The starting design is a 92-residue helical minibinder that lays its first helix across the target, an ATP-cone domain-containing protein from the Microgenomates group. All structures and outcomes here come from computational predictions assessed at the interface, not from measurements.

Target sequence: MAAHRARGPQGPEAQITVINRDGSEAVFDDNRIIHTMERVGVPRELYDRVLAHIKEKVQADNTISTDEIFYHIREFLIDKDKKSALRLNLRQAIFELGPTGFPFEKYLGEIFESQRYKVEVDLIMEGECVSHEVDLLIEKDGKREIVEAKFHNQNGGRTDVQVLLYTYARFLDVREKNRIDNVWVATNTKLTSDAITYAECKGMKALSWNYPAEENLHEFVERPKMYPVTTLTDLTIEEERRLIDNGIVLASDLLKVSDEEFASKYLIDEKRIPIIRESAELICNP

Starting binder sequence: DDDDDDYDKFFRFNRMFSRAEKLANSLGFDDDQADELLDILKDALFKYGDYPEFREQFRERVLELLRESGDDDDDDDDYDDAIEDFFKYDLQ

Predicted complex (target, then binder):
Amino acid sequence: MAAHRARGPQGPEAQITVINRDGSEAVFDDNRIIHTMERVGVPRELYDRVLAHIKEKVQADNTISTDEIFYHIREFLIDKDKKSALRLNLRQAIFELGPTGFPFEKYLGEIFESQRYKVEVDLIMEGECVSHEVDLLIEKDGKREIVEAKFHNQNGGRTDVQVLLYTYARFLDVREKNRIDNVWVATNTKLTSDAITYAECKGMKALSWNYPAEENLHEFVERPKMYPVTTLTDLTIEEERRLIDNGIVLASDLLKVSDEEFASKYLIDEKRIPIIRESAELICNP
Amino acid sequence: DDDDDDYDKFFRFNRMFSRAEKLANSLGFDDDQADELLDILKDALFKYGDYPEFREQFRERVLELLRESGDDDDDDDDYDDAIEDFFKYDLQ
Repeated sequence: MAAHRARGPQGPEAQITVINRDGSEAVFDDNRIIHTMERVGVPRELYDRVLAHIKEKVQADNTISTDEIFYHIREFLIDKDKKSALRLNLRQAIFELGPTGFPFEKYLGEIFESQRYKVEVDLIMEGECVSHEVDLLIEKDGKREIVEAKFHNQNGGRTDVQVLLYTYARFLDVREKNRIDNVWVATNTKLTSDAITYAECKGMKALSWNYPAEENLHEFVERPKMYPVTTLTDLTIEEERRLIDNGIVLASDLLKVSDEEFASKYLIDEKRIPIIRESAELICNP
Repeated sequence: DDDDDDYDKFFRFNRMFSRAEKLANSLGFDDDQADELLDILKDALFKYGDYPEFREQFRERVLELLRESGDDDDDDDDYDDAIEDFFKYDLQ
């Protein structure tokens, strides 16, 4: 006969065990799930309902896997708020602009323009010593700044201090001839702690998915609704590639495309045009 | 650290389902077939996770679904590019 736990009988709910893929176990923690929902963008008014939905799906032996929890979060949102479900994938949608970095550079240009910068993309600047390729030149309030865009096409990629070092050296070489006031490193993923420390030390600007805490890439996508075209799950893989290769990086850009352009420029089947346009209208609508 | 792990795991998980919807469109699936593709993905992920068997089992079941739905003239090789593109991004 199994001995029972040192604690007495629990309250109305039995303790739920979460099972990770590696076989490790944890106690189900409402606050941990709420933190995850907050970080991924689930609307706060849905937290209690999503939690209740997850708890209804617990196995008869009071277990649930991490994968089951994630599946039920996503499934609940698809059913109740498809717009929010599509937007949960923004980090991945930016990642899918790849595998080359050129669509990401164009996308960053759109992001900076939404923040009222004047933007030029893909420049050659003469330095004191050599010529440099500069990903973006941005200008606002009389300040001229260059941006190094670092795109990672693999999950878990990070921008380390080496990128900041060579970017700072580039800035030093071009600044006098071109009247450049500062420099940025912008990435679709994360900066290492050393990269952040170096940027702060040198007064460089840095932009990553979650850095700085308040004016990061995630905020610049969400607030002005700068959703990548890759958020649209109604696209085929081939349609998506053709759109990106021909310069479409925003979902909202699709709202400006005529039926003739869809067919002739992007080679999109006429039957697909209403589906694609409706999908873009859905994610872009307030 | 644990917050970062849960966040990254959710995005990896959500990525696969979003990409499966695009795969269904590339394969010409109707709504019922697309729902079945997502169920196949769910079952494979829940059973195999990140193990190599996931890729092969998912591919086998997708090809079986294509045989049940498609014209007799479709060649399995014609769909391999779409299925391989599904795995194009890091799934681990």

The helix's acidic beginning meets the target's Arg32, Arg39 and Lys190. Binder Phe10, Phe13 and Phe17 settle around target Phe70 and Tyr71, while the helix's far end hydrogen-bonds to the target backbone near Thr233. The binder's second and fourth helices add flanking contacts.

## Candidate 1: Asp85 to Gln

Asp85, in the binder's fourth helix, rests against target Ile237. The short version for Gln here: likely better binding, so it becomes the running best.

Gln85 keeps that contact, and binder Leu23 now also reaches target Ile237. A neutral amide may be easier than a carboxylate to hold beside a hydrophobic side chain.

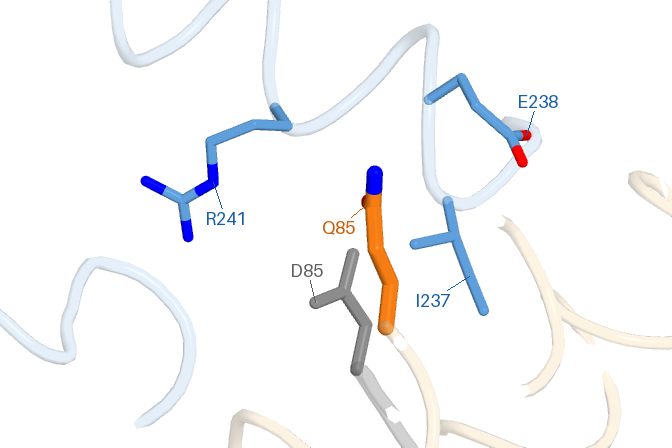
Asp85 to Gln near target Ile237, Glu238 and Arg241, with the old side chain gray, the new one orange and target residues blue. Only one of the repeated predictions is pictured each time, with dashes for its possible hydrogen bonds; some don't hold up in repeat predictions, and the text doesn't count them.

## Candidate 2: Phe86 to Tyr

Neighboring binder Phe86 only grazes target Ile237. Of the running best and the Tyr variant, neither is predicted to bind better, and Phe stays.

Tyr86 is just as peripheral, and its hydroxyl apparently finds no partner.

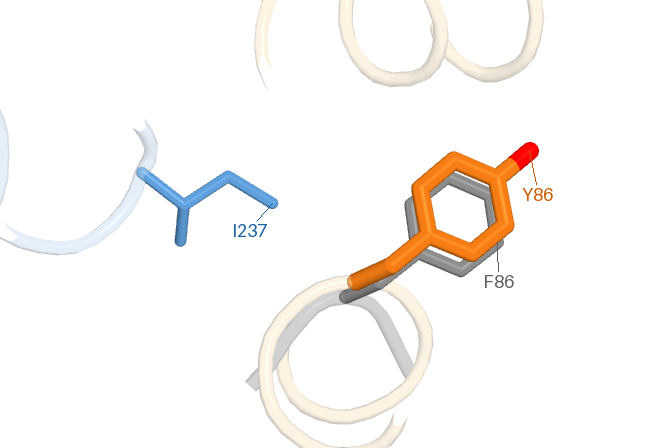
Phe86 to Tyr beside target Ile237.

## Candidate 3: Arg19 to Tyr

Arg19, in the binder's first helix, lies against target Glu96 and forms a salt bridge with Glu240. The Tyr variant is probably looser than the running best in the prediction, and is dropped.

Tyr19 merely brushes target Gln92, Glu96 and Ile237, and binder Gln85 and Tyr89 lose packing contacts. The likely cost is removing a positive charge from an acidic patch.

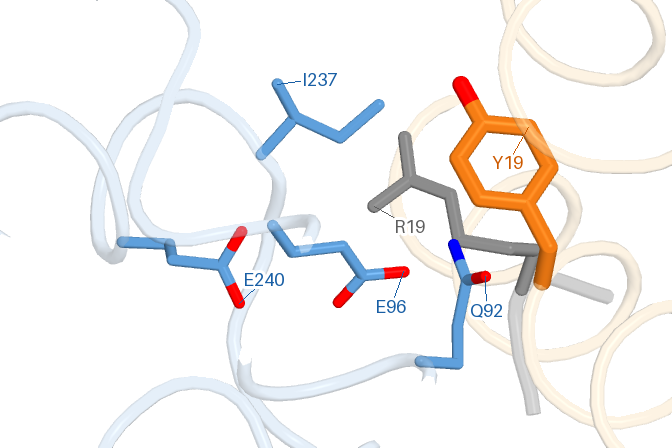
Arg19 to Tyr among target Gln92, Glu96, Ile237 and Glu240.

## Candidate 4: Phe10 to Leu

Binder Phe10 sits among the target's hydrophobic Val40, Phe70, Ile73 and Leu88. The change to Leu is neutral for predicted binding, so Phe remains.

Leu10 no longer reaches Val40 but holds the others, suggesting that a sizeable nonpolar group suffices without a ring.

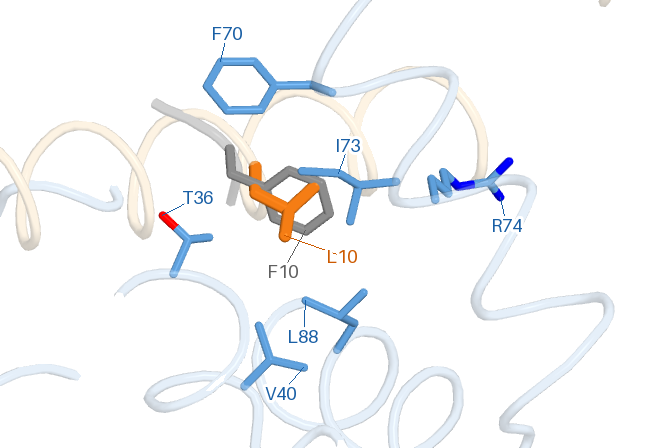
Phe10 to Leu among target Val40, Phe70, Ile73 and Leu88.

## Candidate 5: Tyr7 to Glu, Phe46 to Glu

Binder Tyr7 touches target Arg39, Val40 and Arg91; Phe46, in the binder's second helix, touches target Asp67 and Glu68. Next to the running best, this variant is expected to bind equally well, and is not kept.

Glu7 forms salt bridges with target Arg39, Arg91 and Lys190, whereas Glu46 approaches the like-charged Glu68. Attraction and repulsion may cancel, though neither substitution is tested alone.

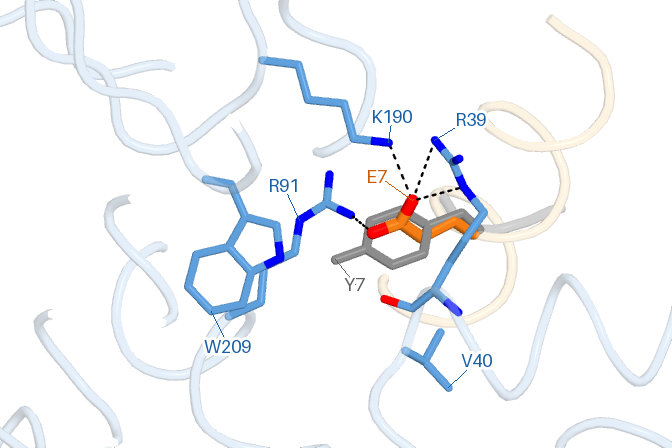
Tyr7 to Glu near target Arg39, Arg91 and Lys190.

## Candidate 6: Lys42 to Arg

Lys42, in the binder's second helix, leans on target Tyr71. In short, the prediction for Arg is likely no change, and it is not adopted.

Arg42 adds a hydrogen bond to Tyr71, which perhaps only replaces one with water.

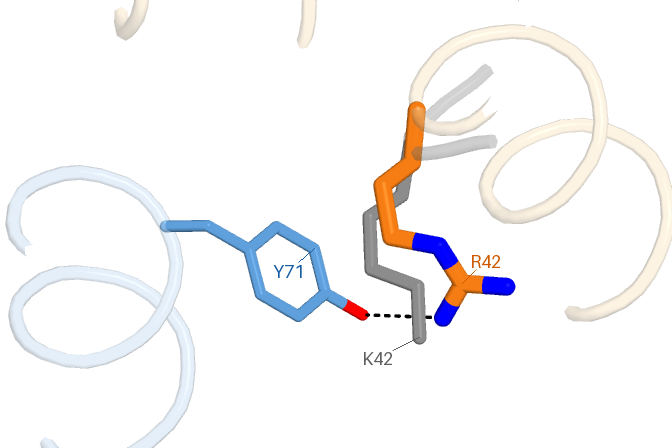
Lys42 to Arg beside target Tyr71.

## Candidate 7: Asp3 to Glu

Asp3, near the binder's N-terminus, touches and hydrogen-bonds to target His35. Between the running best and the Glu variant, the prediction favors neither, so Asp stays.

Glu3 keeps these contacts, and its backbone bonds to target Arg39. With the charge unchanged, the extra length seems to matter little.

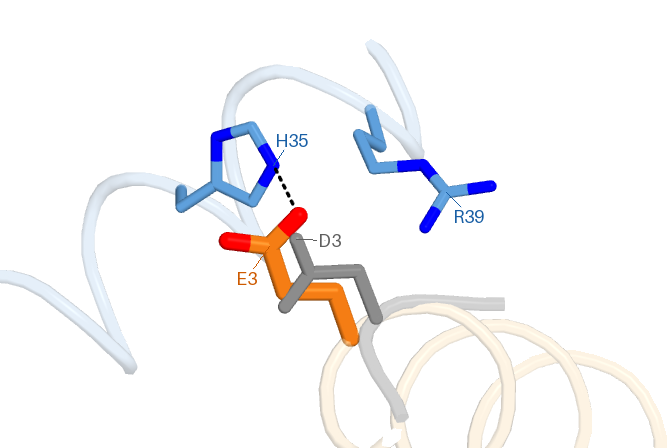
Asp3 to Glu near target His35 and Arg39.

## Candidate 8: Lys42 to Leu, Gly49 to Lys

Binder Lys42 rests on target Tyr71, while Gly49, in a binder loop, has no steady target contact. This pair is computed to be probably tighter than the running best, and both substitutions are carried forward.

Leu42 contacts target Asp67 as well as Tyr71, and Lys49 only skims target Arg21. Binder Arg19 shifts its salt bridge from target Glu240 to Glu96. Leucine plausibly suits the aromatic ring, but neither substitution can be credited separately.

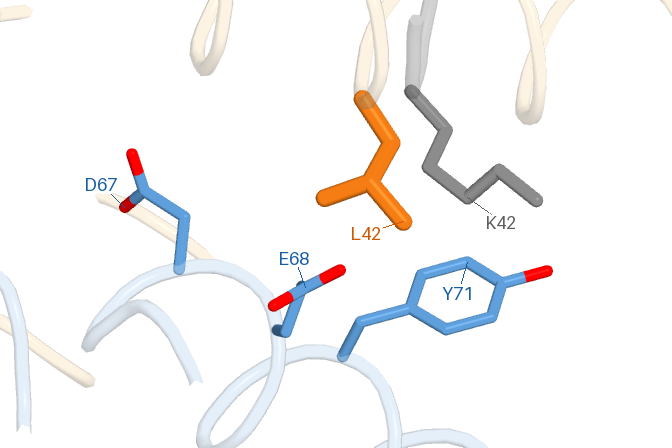
Lys42 to Leu near target Asp67, Glu68 and Tyr71.

## Candidate 9: Arg19 to Met

Binder Arg19 now lies along target Glu96 and pairs with its charge. The change to Met greatly hurts predicted binding and is discarded.

The variant cannot be placed reliably on the target, so its contacts are unknown. Met keeps a long, flexible chain but, like Tyr, lacks the charge, which again points to the salt bridge.

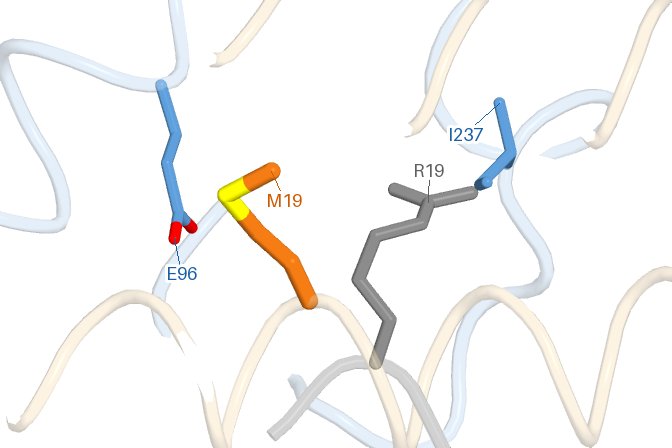
Arg19 to Met with target Glu96 and Ile237.

## Candidate 10: Ala82 to Leu

Ala82, in the binder's fourth helix, scarcely reaches target Ile237 and Glu238. The Leu variant is predicted to bind about as well as the running best, which stands.

Leu82 makes no firmer contact, so its added bulk probably stays outside the interface.

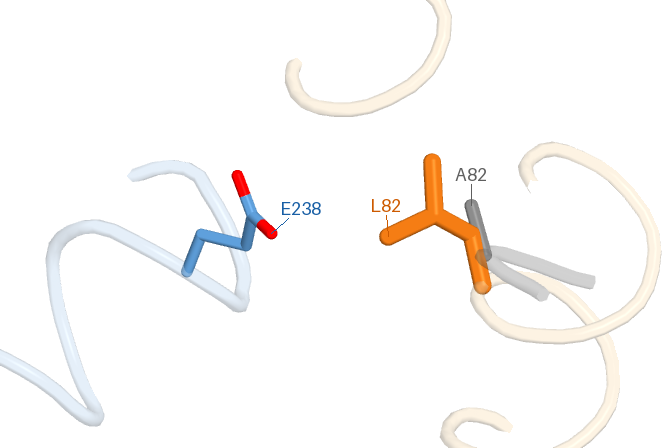
Ala82 to Leu near target Glu238.

## Candidate 11: Tyr7 to Asp, Asp8 to Glu, Tyr89 to Phe

Binder Tyr7 touches target Arg39 and Val40 and hydrogen-bonds to Arg91, while binder Asp8 bonds to target Asn155. Tyr89, in the binder's tail, covers target Gly98 and Pro99 and bonds to Arg241. The short version of the prediction: likely better binding, and all three are kept.

Asp7 and Glu8 both form salt bridges with target Lys190, and Glu8 also pairs with Arg91. Phe89 gives up the hydrogen bond but lies against target Glu96, Gly98 and Pro99. Better charge matching is a reasonable explanation, although the individual contributions are unresolved.

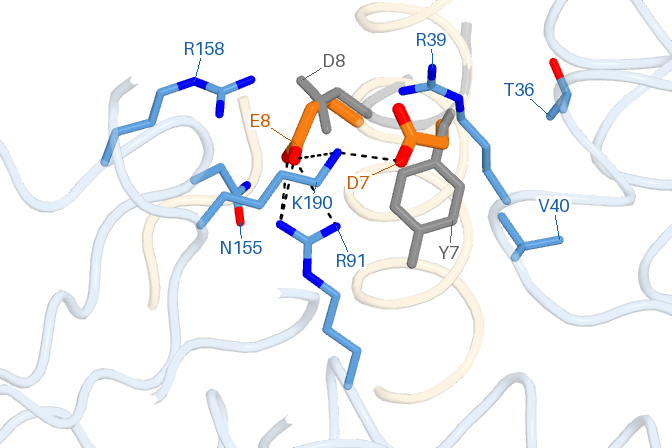
Tyr7 to Asp and Asp8 to Glu near target Arg39, Arg91, Asn155 and Lys190.

## Candidate 12: Asn14 to Ile

Asn14, midway along the binder's first helix, hydrogen-bonds to target Arg74, Asn89, Gln92 and the backbone of Leu88. Of the running best and the Ile variant, the better predicted binder is by far the running best, so Asn stays.

No dependable bound arrangement emerges. Isoleucine's side chain cannot hydrogen-bond and would presumably leave those polar groups unsatisfied.

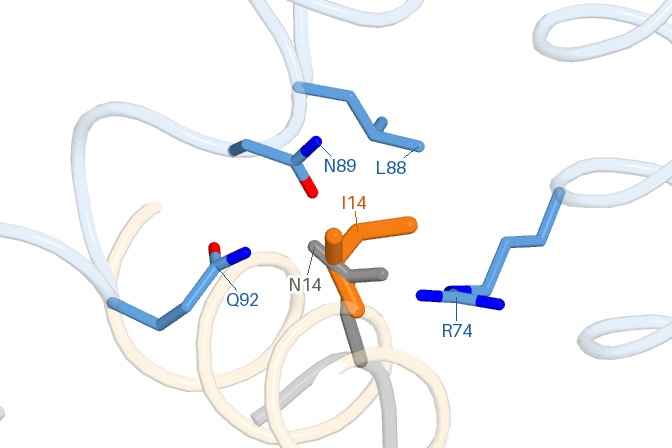
Asn14 to Ile, laid onto the earlier design's pose, with target Arg74, Leu88, Asn89 and Gln92.

## Candidate 13: Ser18 to Ala

One turn along, binder Ser18 hydrogen-bonds to target Arg74 and Gln92. As modelled, the Ala variant is probably indistinguishable from the running best, and Ser is retained.

Ala18 loses these bonds and makes only glancing contact, so they appear dispensable.

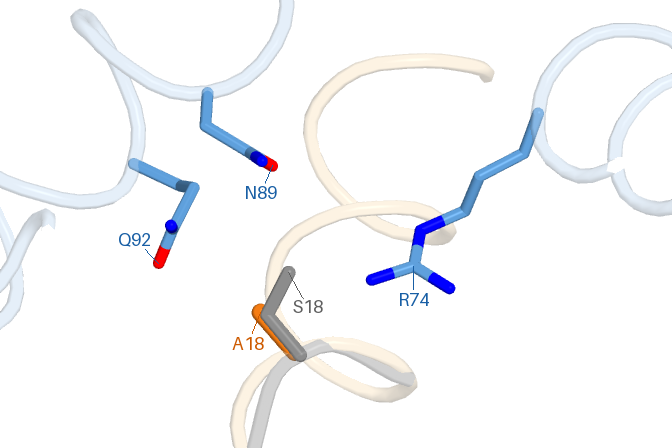
Ser18 to Ala near target Arg74, Asn89 and Gln92.

## Candidate 14: Phe17 to Gln, Asp77 to Ser

Binder Phe17 presses against target Tyr71 and Arg74; Asp77, in the binder's fourth helix, has no lasting target contact. The combined change hurts predicted binding and is dropped.

Gln17 keeps both neighbors and adds a hydrogen bond to Arg74, but binder Phe11 loses contact with target Gln92 and Phe95. Ser77 remains out of contact. The missing ring is the likelier cause, though an indirect effect of Ser77 cannot be excluded.

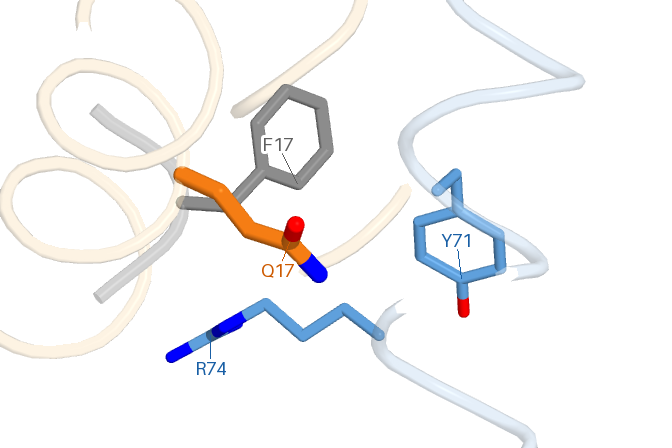
Phe17 to Gln beside target Tyr71 and Arg74.

## Candidate 15: Phe13 to Met, Phe17 to Gln, Leu45 to Ile

Binder Phe13 nestles against target Asp67, Phe70 and Tyr71, and binder Phe17 against Tyr71 and Arg74. Leu45, in the binder's second helix, grazes target Arg21 and Asp67. Next to the running best, this variant is predicted to bind far worse, and is set aside.

Met13 and Gln17 keep the same neighbors, and Ile45 leans on Arg21. Binder Phe11 again loses contacts, and binder Asn14 loses its bond to the target backbone. Both variants containing Gln17 fare worse, suggesting that aromatic packing matters here, but no substitution is isolated.

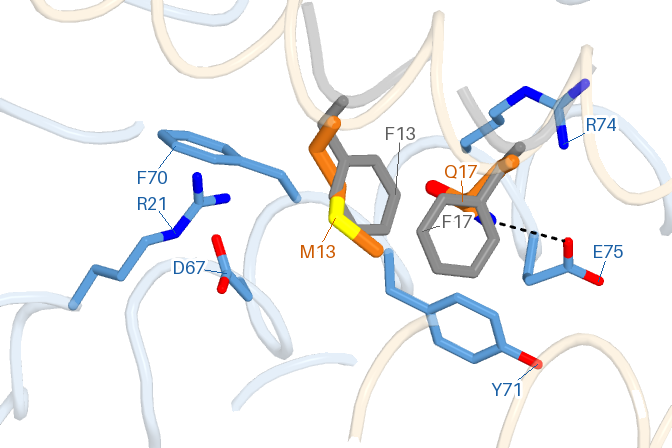
Phe13 to Met and Phe17 to Gln near target Asp67, Phe70, Tyr71 and Arg74.

## What the target asks of a binder

The overall best is candidate 11, predicted to bind far better than the start, with a confidently modelled interface. It carries Tyr7 to Asp, Asp8 to Glu, Lys42 to Leu, Gly49 to Lys, Asp85 to Gln and Tyr89 to Phe.

Final binder sequence: DDDDDDDEKFFRFNRMFSRAEKLANSLGFDDDQADELLDILLDALFKYKDYPEFREQFRERVLELLRESGDDDDDDDDYDDAIEQFFKFDLQ

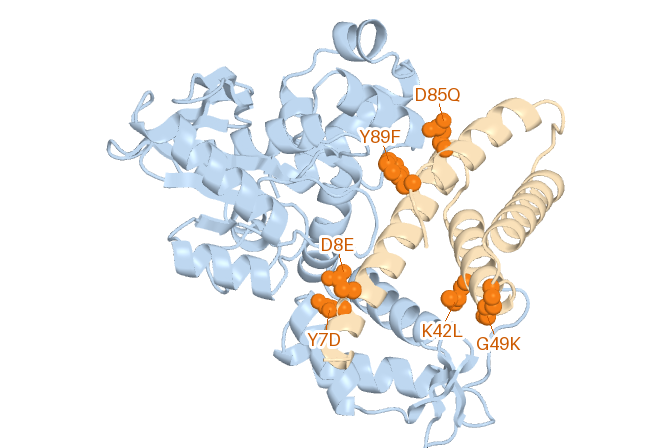
The final complex, with the target pale blue, the binder pale orange and side chains that differ from the start as orange spheres.

The predictions favor an interface carried by the binder's first helix. That means a sizeable hydrophobic residue at position 10, probably aromatic rings at 13 and 17, a hydrogen-bonding Asn at 14, and a positive Arg at 19 facing target Glu96. On the flank, they prefer neutral Gln to Asp at binder position 85. Acids at binder positions 7 and 8, facing the target's basic patch, and nonpolar residues at 42 and 89 are supported only as parts of combinations.

They argue against removing the charge at binder position 19, making 14 hydrophobic and, less certainly, giving up the central rings. Enlarging peripheral side chains brings no predicted gain, and an extra hydrogen bond is no guarantee of one.